# Mutating a minibinder against the glycine cleavage system H protein

The starting design was a 78-residue minibinder that laid its N-terminal loop along a strand of the target, the glycine cleavage system H protein of *Nitratidesulfovibrio vulgaris*. Every structure and every conclusion about binding here came from computational prediction, not measurement.

Target sequence: MSIPADLLYTDTHEWVRIEGDEAVIGITQFAQEQLGDLTFVDLPAVGDTLATGQEMGSVESVKAASELYSPLAGTVSAVNDALSGAPELVNQSPYTDGWMVRVKLSATPEGLLSAADYEAVVAREAH

Starting design: SPPPPIVDFTKAPESEAARRQRIATMERVVRRVARAVRAAKGDPDAPVSDAEFRAMLERLRLARVAPLLLEEHRRMLQ

This is the structural model for those sequences.
């Protein structure tokens, strides 16, 4: 199971990589498995301000859909423009080429799950 | 308890909260498909027929769940 130990997580299946005063956000391997083949990704705009827990976009697949929630507070500095034409990157490489949003942090992120704590979330939902 | 964040349209909801979330999510998807039909027609107020809606579902790769989305589209016109 791909739950990288060096990332932080939400109980809504977003992952976070902290890179100095910025963070990179996407959805987990588990989320893309549950969704199936992605067909549509709706992301915020560069310059948008996000609050922790704020709905920031959505994803759709051949059989499912999900809202995306911001794990943190900040301003969107980049979005993965490749996903509009190649949403399958999220299925293929959710933690690398499938990244979604980059945020310039306005506060230290708090309340995020360790990989171990996220494993418990996955275990509860997999049944 | 809160509904699961991922709504799989092929699965029955496990709770009333999950059912409400499924309906809300399905309505959002139906509205997006209808907007895509209207954009293709060049008229943001155009009526969207079952045939046009179904054809757009094929283009957007939603054929697997087309019966569910078509049923919801019809319900939303009531």
């Amino acid at each position: 199971m791909s739950i990288p130990a060096d990332l932080l997580y939400t109980d809504t299946h977003e992952w976070v990589r902290i890179e100095g005063d910025e963070a990179v956000i996407g959805i987990t391997q588990f989320a893309q498995e549950q969704l199936g083949d992605l067909t549509f990704v709706d992301l915020p705009a560069v310059g948008d301000t996000l609050a922790t827990g704020q709905e920031m976009g959505s994803v759709e697949s051949v059989k499912a859909a999900s809202e995306l929630y911001s794990p943190l507070a900040g301003t969107v500095s980049a979005v993965n423009d490749a996903l509009s034409g190649a949403p399958e990157l999220v299925n293929q490489s959710p933690y690398t080429d499938g990244w979604m949003v980059r945020v310039k942090l306005s506060a230290t992120p708090e309340g995020l799950l360790s990989a171990a704590d996220y494993e418990a979330v996955v275990a509860r939902e997999a049944h | 308890s809160p509904p699961p964040p991922i709504v799989d349209f092929t699965k029955a909801p496990e709770s009333e909260a999950a059912r409400r979330q499924r309906i809300a999510t399905m309505e959002r998807v139906v509205r997006r498909v209808a907007r895509a039909v209207r954009a293709a027609k060049g008229d943001p107020d155009a009526p969207v027929s079952d045939a046009e809606f179904r054809a757009m579902l094929e283009r957007l790769r939603l054929a697997r769940v087309a019966p569910l989305l078509l049923e919801e589209h019809r319900r939303m016109l009531q």

In that loop, binder Pro5, Val7 and Phe9 made backbone hydrogen bonds with target Ser66, Ala65 and Lys63, respectively. Ile6 nestled against target His13, Ala31, Gln34 and Leu35, and Asp8 formed a salt bridge with target Lys63. The binder's first helix faced acidic side chains: Gln21 and Arg28 engaged target Glu67, while Val29 and Arg32 met target Glu60. In a later loop, binder Arg61 rested on target Thr39, and Arg64 and Val65 on target Lys63.

Each step was compared with the reference, the best design up to that point.

## Step 1: V7T + R28E

V7T + R28E was expected to reduce affinity greatly and was discarded. No reliable complex was predicted. Threonine could in principle preserve Val7's backbone hydrogen bond with target Ala65, whereas glutamate replaced Arg28's salt bridge to target Glu67 with a like charge. Repulsion was therefore the more obvious suspect.

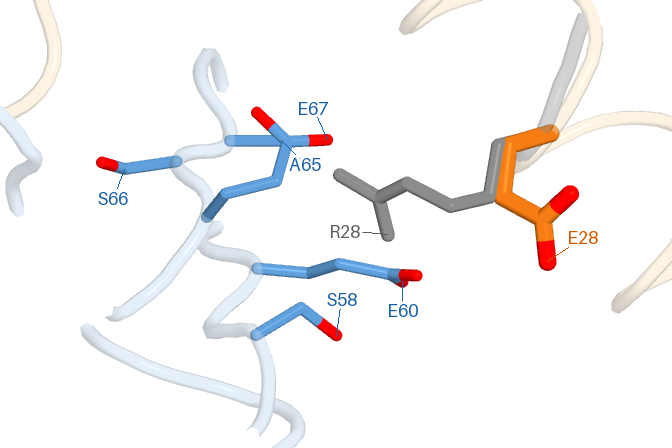
R28E near target Glu60 and Glu67, overlaid on the reference pose, with the old side chain gray, the new one orange and target residues blue. Here and below, any dashes link polar atoms that lie close in one sampled model; the text goes by what most predictions agree on, which may be fewer bonds.

## Step 2: D8A + T25P + R32L

D8A + T25P + R32L was far inferior by the score, with no dependable binding arrangement. It removed the charges that paired with target Lys63 and Glu60, and put proline, which disrupts helices, where Thr25 had touched target Ala65. Any of these could have been responsible.

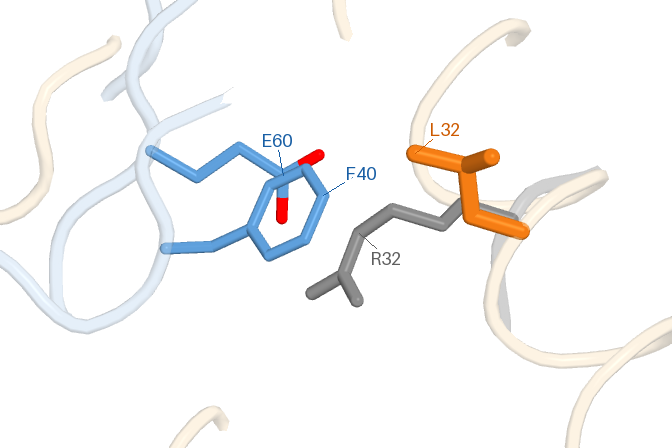
R32L beside target Phe40 and Glu60, overlaid on the reference pose.

## Step 3: P5I + F53M

P5I + F53M was expected to enhance affinity and became the reference. Like proline, binder Ile5 lay against target Thr12 and kept the backbone hydrogen bond to target Ser66. Position 53, in the second helix, had no lasting target contact before or after. Isoleucine may have fitted the surface better, but the unchanged contacts did not explain the gain.

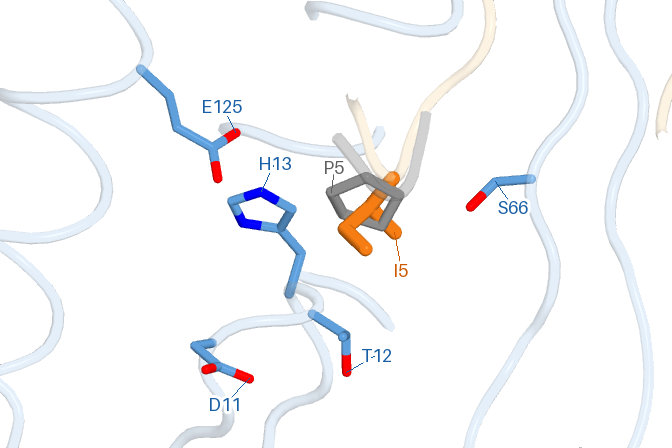
P5I with target Thr12, His13 and Ser66.

## Step 4: D8Y + T25M

With D8Y + T25M, the design was far inferior by the score and its placement became uncertain. Tyrosine could not reproduce Asp8's salt bridge with target Lys63. Methionine also added length where Thr25 now only grazed target Ala65 and Glu67, so crowding was another possibility.

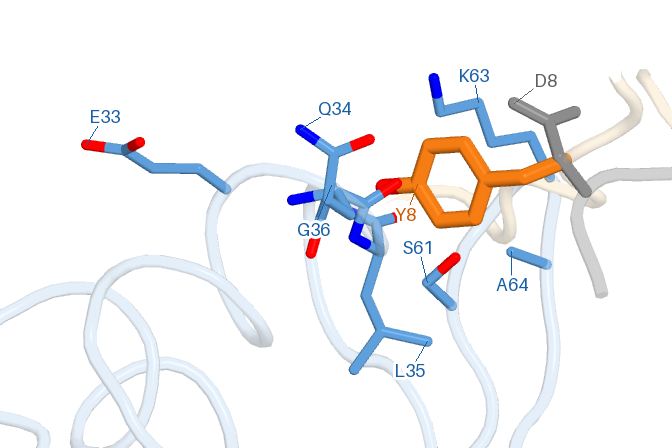
D8Y near target Gln34 and Lys63, overlaid on the reference pose.

## Step 5: L60F + R64I

L60F + R64I was expected to reduce affinity and was not kept. Binder Phe60 brushed target Thr39, as leucine had. Ile64 lost arginine's contact with target Lys63 and scarcely reached target Val62, although binder Leu62 now settled against that valine. Arginine's long side chain may have been needed to reach the lysine.

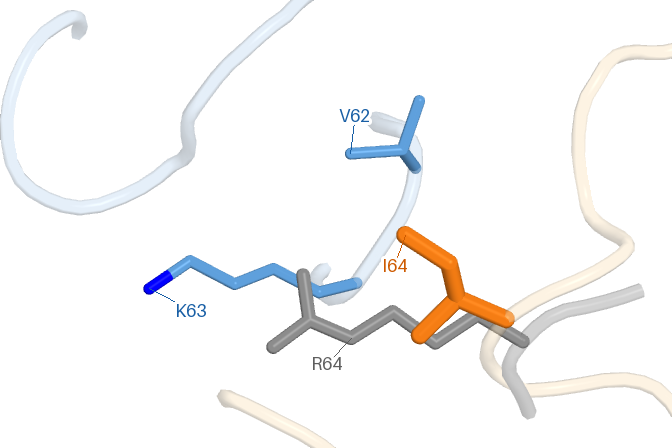
R64I beside target Val62 and Lys63.

## Step 6: M56A + L60Q + R61G

M56A + L60Q + R61G proved superior by the score, and all three mutations were carried forward. Binder position 56 still had no persistent target contact, and position 60 still skimmed target Thr39. Gly61 gave up arginine's packing on Thr39, only brushing it and target Val62. Glycine may have let the loop relax, but the contacts offered no clear explanation.

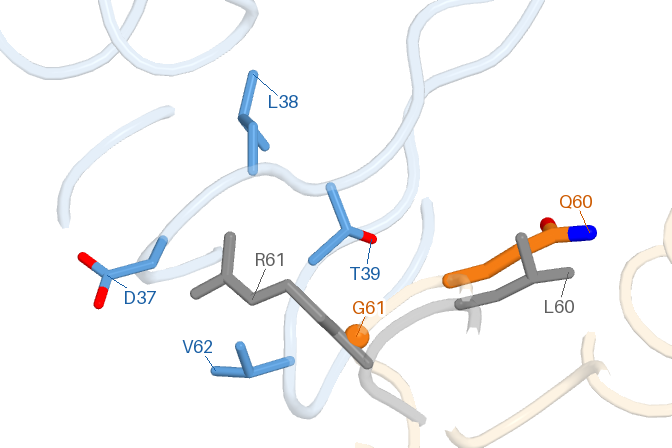
R61G and L60Q near target Thr39 and Val62.

## Step 7: R28L + R64V

R28L + R64V was inferior by the score. In the reference, binder Arg28 formed salt bridges with both target Glu55 and Glu67; leucine still touched Glu67 but could make neither. Val64 fell away from target Lys63, and binder Arg32 no longer packed against target Glu60. New contact between binder Leu62 and target Val62 apparently did not compensate.

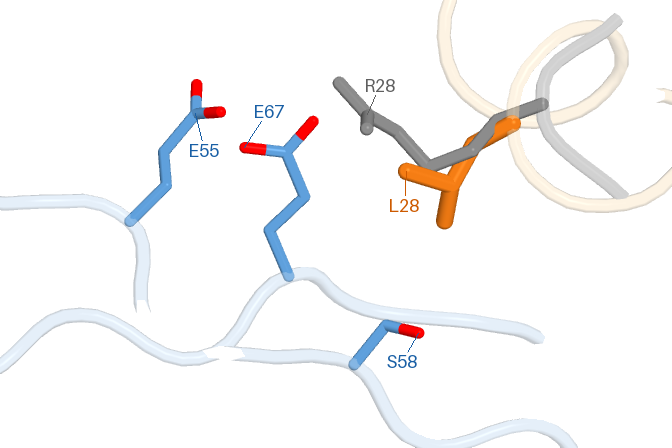
R28L with target Glu55, Ser58 and Glu67.

## Step 8: I5V + F9I + Q60M

A large reduction in affinity was expected from I5V + F9I + Q60M. Binder Val5 and Met60 kept their predecessors' contacts. Ile9 retained the backbone hydrogen bond to target Lys63 but lost phenylalanine's packing across target Lys63, Ala64 and Ala65. This suggested that a flat ring covered the surface better than a shorter, branched side chain.

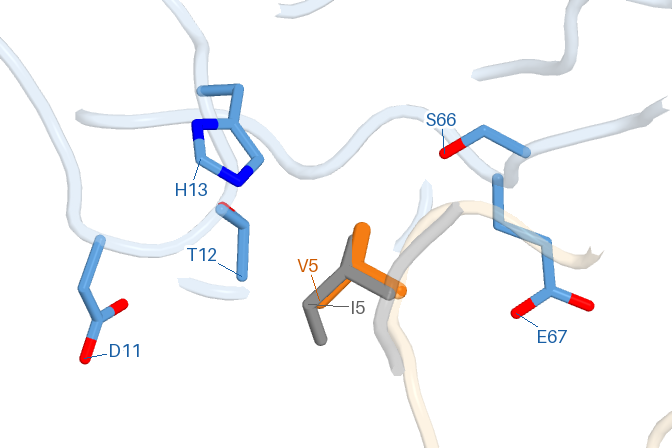
I5V with target Thr12, His13 and Ser66.

## Step 9: D8W + R28E + R32F

D8W + R28E + R32F was far inferior by the score and yielded no credible complex. Aromatic rings replaced the binder charges paired with target Lys63 and Glu60, while Glu28 brought negative charge to the site facing target Glu55 and Glu67. Charge complementarity was probably lost across much of the interface.

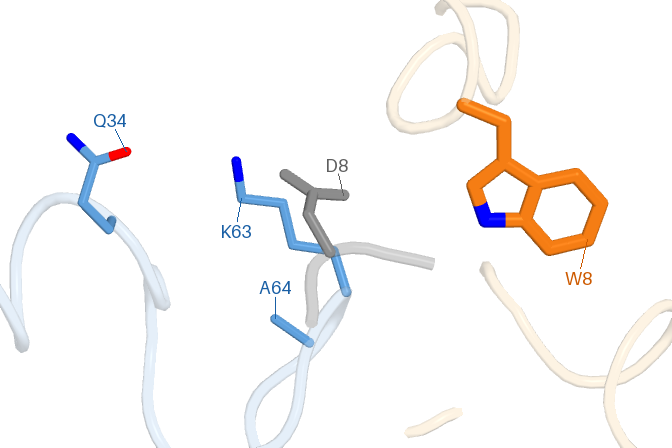
D8W near target Gln34, Lys63 and Ala64, overlaid on the reference pose.

## Step 10: I6V + D8E + R32N

I6V + D8E + R32N was expected to reduce affinity sharply, and the binder's position was unresolved. Valine offered less bulk where Ile6 had met target Ala31, Gln34 and Leu35. Glutamate kept Asp8's charge but lengthened its side chain. Short, neutral asparagine could not replace Arg32's salt bridge with target Glu60.

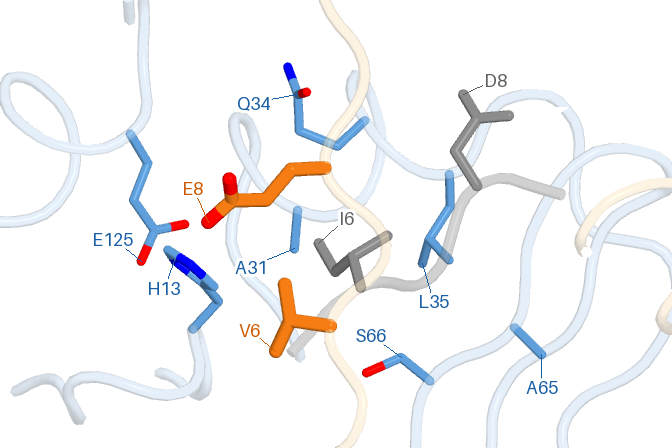
I6V and D8E near target Ala31, Gln34, Leu35 and Ala65.

## Step 11: T25Y + R28Y

By the score, T25Y + R28Y was far inferior, with no trustworthy docking. Binder Thr25 had only just reached target Ala65, while Arg28 had paired with target Glu55 and Glu67. Two rings about a helical turn apart may have crowded this face, besides removing its charge at position 28.

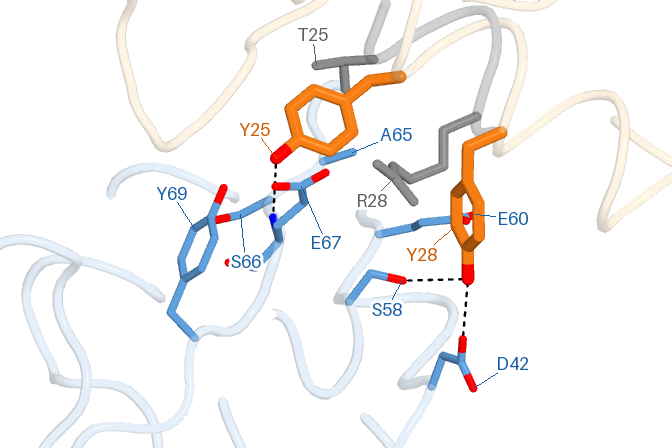
R28Y and T25Y near target Glu60, Ala65 and Glu67.

## Step 12: D8Q + G61V

D8Q + G61V was expected to reduce affinity considerably and gave no reliable structure for the complex. Glutamine could form hydrogen bonds but lacked Asp8's charge for target Lys63. Valine may also have restricted the binder loop where Gly61 had brushed target Thr39 and Val62.

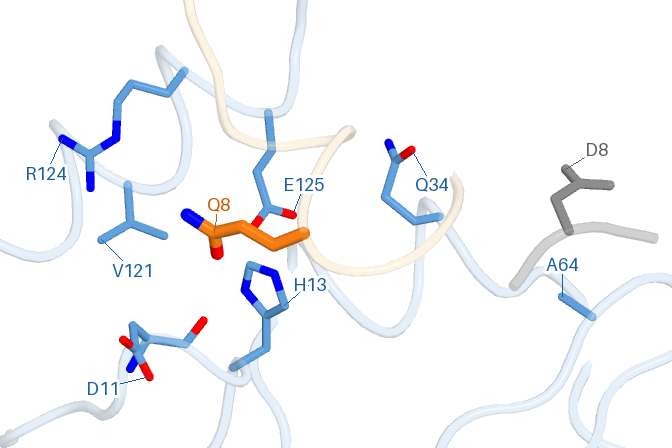
D8Q near target His13, Gln34 and Ala64, overlaid on the reference pose.

## Step 13: F9K + R32H + L62N

F9K + R32H + L62N was far inferior by the score, leaving the binding mode uncertain. Lysine replaced the Phe9 ring with a positive charge beside target Lys63. Histidine, shorter and mostly neutral, was probably a poor substitute for Arg32 against target Phe40 and Glu60. Binder Leu62 had only lightly touched target Thr39, Glu60 and Ser61.

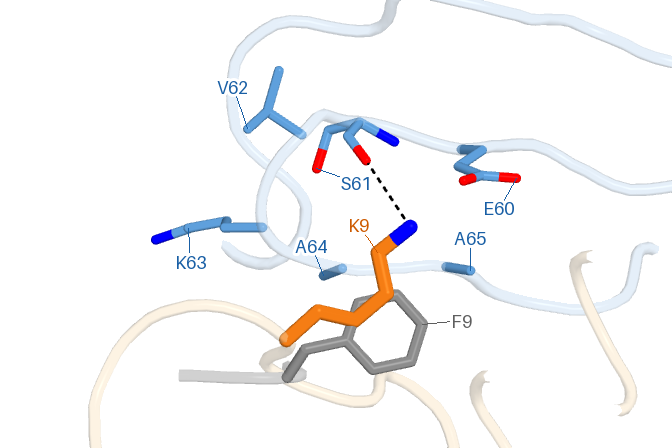
F9K near target Lys63, Ala64 and Ala65.

## Step 14: Q21K + R28K

Q21K + R28K was expected to enhance affinity and became the new reference. Binder Gln21 had by then lost regular contact with the target, whereas Lys21 formed a salt bridge with target Glu67. Lys28 kept arginine's bridges to target Glu55 and Glu67, though not its packing, and binder Ile5 gained contact with target His13. Extra positive charge at this acidic patch plausibly helped, but neither mutation was tested alone.

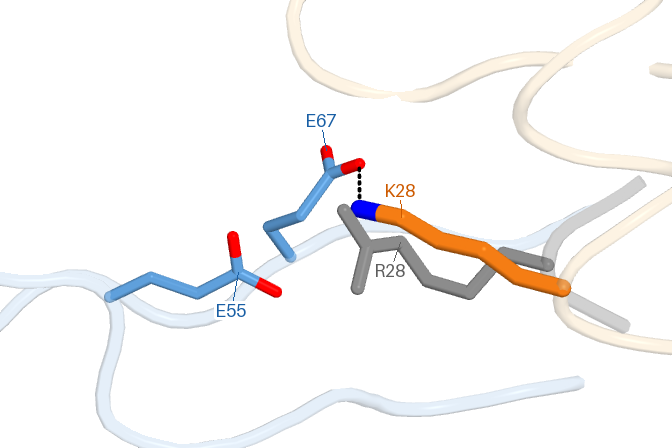
R28K with target Glu55 and Glu67.

## Step 15: D8M + Q60L

D8M + Q60L was far inferior by the score, and no convincing complex emerged. Methionine removed the salt bridge to target Lys63. Leucine had occupied binder position 60, at the edge of target Thr39, in earlier well-defined complexes, so the loss of Asp8 seemed the likelier cause.

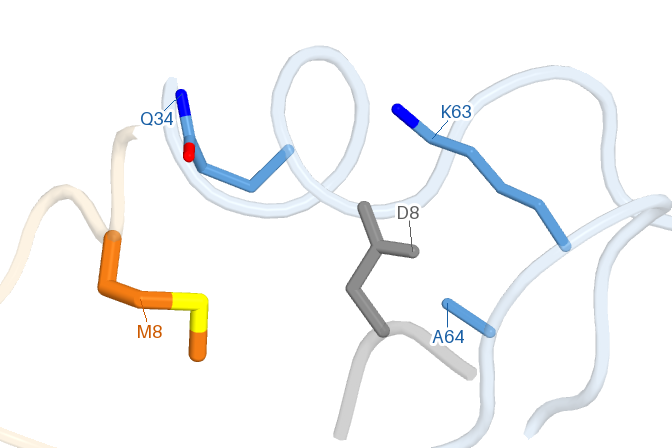
D8M near target Gln34, Lys63 and Ala64, overlaid on the reference pose.

## Step 16: D8F + T10W

For D8F + T10W, a steep reduction in affinity was expected, and the binder could not be placed reliably. Asp8 had paired with target Lys63, which Thr10 had grazed. The mutations flanked binder Phe9 with two bulky, uncharged rings, perhaps crowding the loop as well as removing the ion pair.

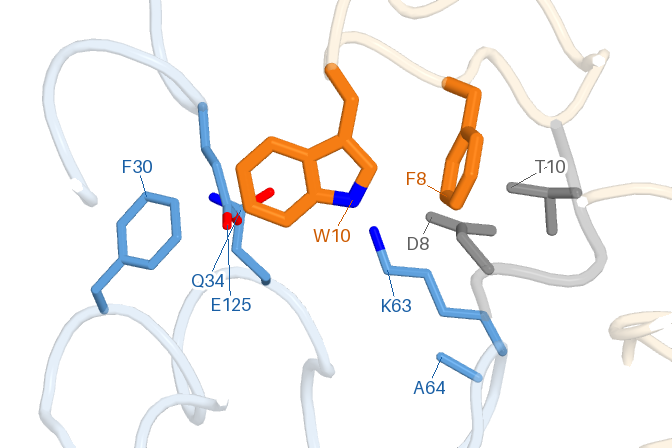
T10W and D8F near target Phe30, Gln34 and Lys63, overlaid on the reference pose.

## Step 17: V7P + F9H

V7P + F9H came out far inferior by the score, without a settled binding geometry. Proline has no backbone NH, so it may have broken the pairing between binder Val7 and target Ala65. Histidine offered a smaller, more polar ring where Phe9 had covered target Lys63, Ala64 and Ala65.

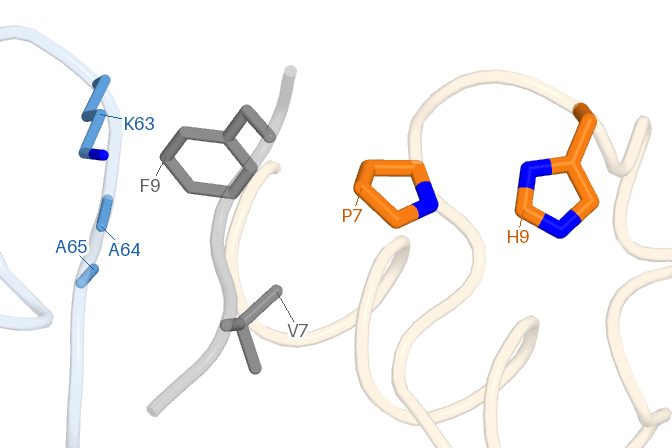
F9H and V7P beside target Lys63, Ala64 and Ala65, overlaid on the reference pose.

## Step 18: D8E + R32I

D8E + R32I was expected to reduce affinity greatly, and its predicted placement was unreliable. Isoleucine might have suited target Phe40 but could not pair with target Glu60 as Arg32 had. Since Glu8 retained the charge facing target Lys63, the lost arginine was a reasonable suspect, although glutamate's extra length could also have mattered.

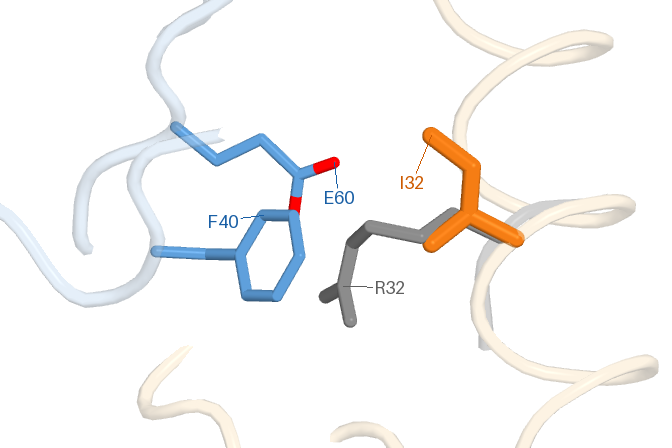
R32I beside target Phe40 and Glu60, overlaid on the reference pose.

## Step 19: I5Y + R32Y

I5Y + R32Y was far inferior by the score and produced no dependable complex. Tyrosine may have been too large for the place Ile5 held against target Thr12 and His13. At binder position 32, its ring could in principle meet target Phe40, but it lacked the charge for target Glu60.

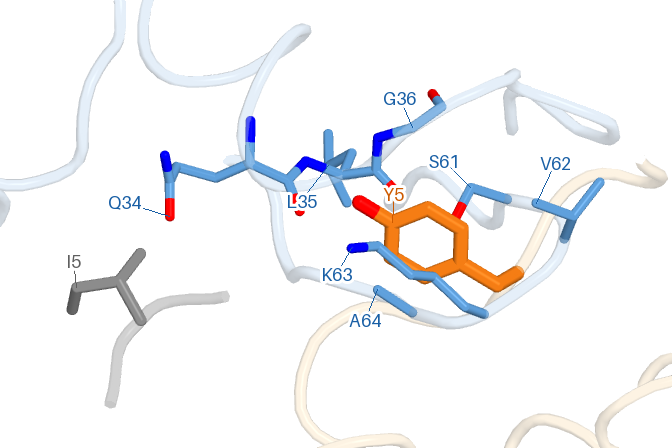
I5Y near target Gln34, Leu35 and Lys63, overlaid on the reference pose.

## The final design

The best design was the reference from step 14, carrying P5I + Q21K + R28K + F53M + M56A + L60Q + R61G. It was far superior to the start by the score, and its interface was predicted with confidence.

Final sequence: SPPPIIVDFTKAPESEAARRKRIATMEKVVRRVARAVRAAKGDPDAPVSDAEMRAALERQGLARVAPLLLEEHRRMLQ

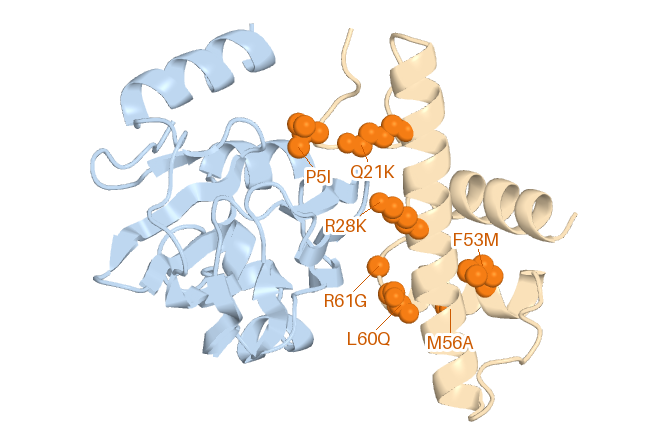
The final complex, with the target pale blue, the binder pale orange and side chains that differ from the start as orange spheres.

## What the target wanted from a binder

The predictions favored a binder loop hydrogen-bonded along target Lys63 to Ser66, with nonpolar side chains covering the neighboring surface: Ile5 on target Thr12 and His13, Ile6 on target Ala31, Gln34 and Leu35, and Phe9 across target Lys63, Ala64 and Ala65. Val7 contributed through its backbone, making proline a risky choice there.

They also favored complementary charges. Binder Asp8 paired with target Lys63, while the first helix presented long, positive side chains: Lys21 to target Glu67, Lys28 to target Glu55 and Glu67, and Arg32 to target Glu60, with additional packing on target Phe40. Binder Val29 added contact with Glu60, and Arg64 and Val65 with Lys63.

Every variant that replaced Asp8, Phe9 or Arg32 was expected to reduce affinity greatly, although each carried other mutations too. With the same caution, the predictions argued against neutral or acidic residues at binder position 28, proline or large side chains at 25, and short, branched ones at 64.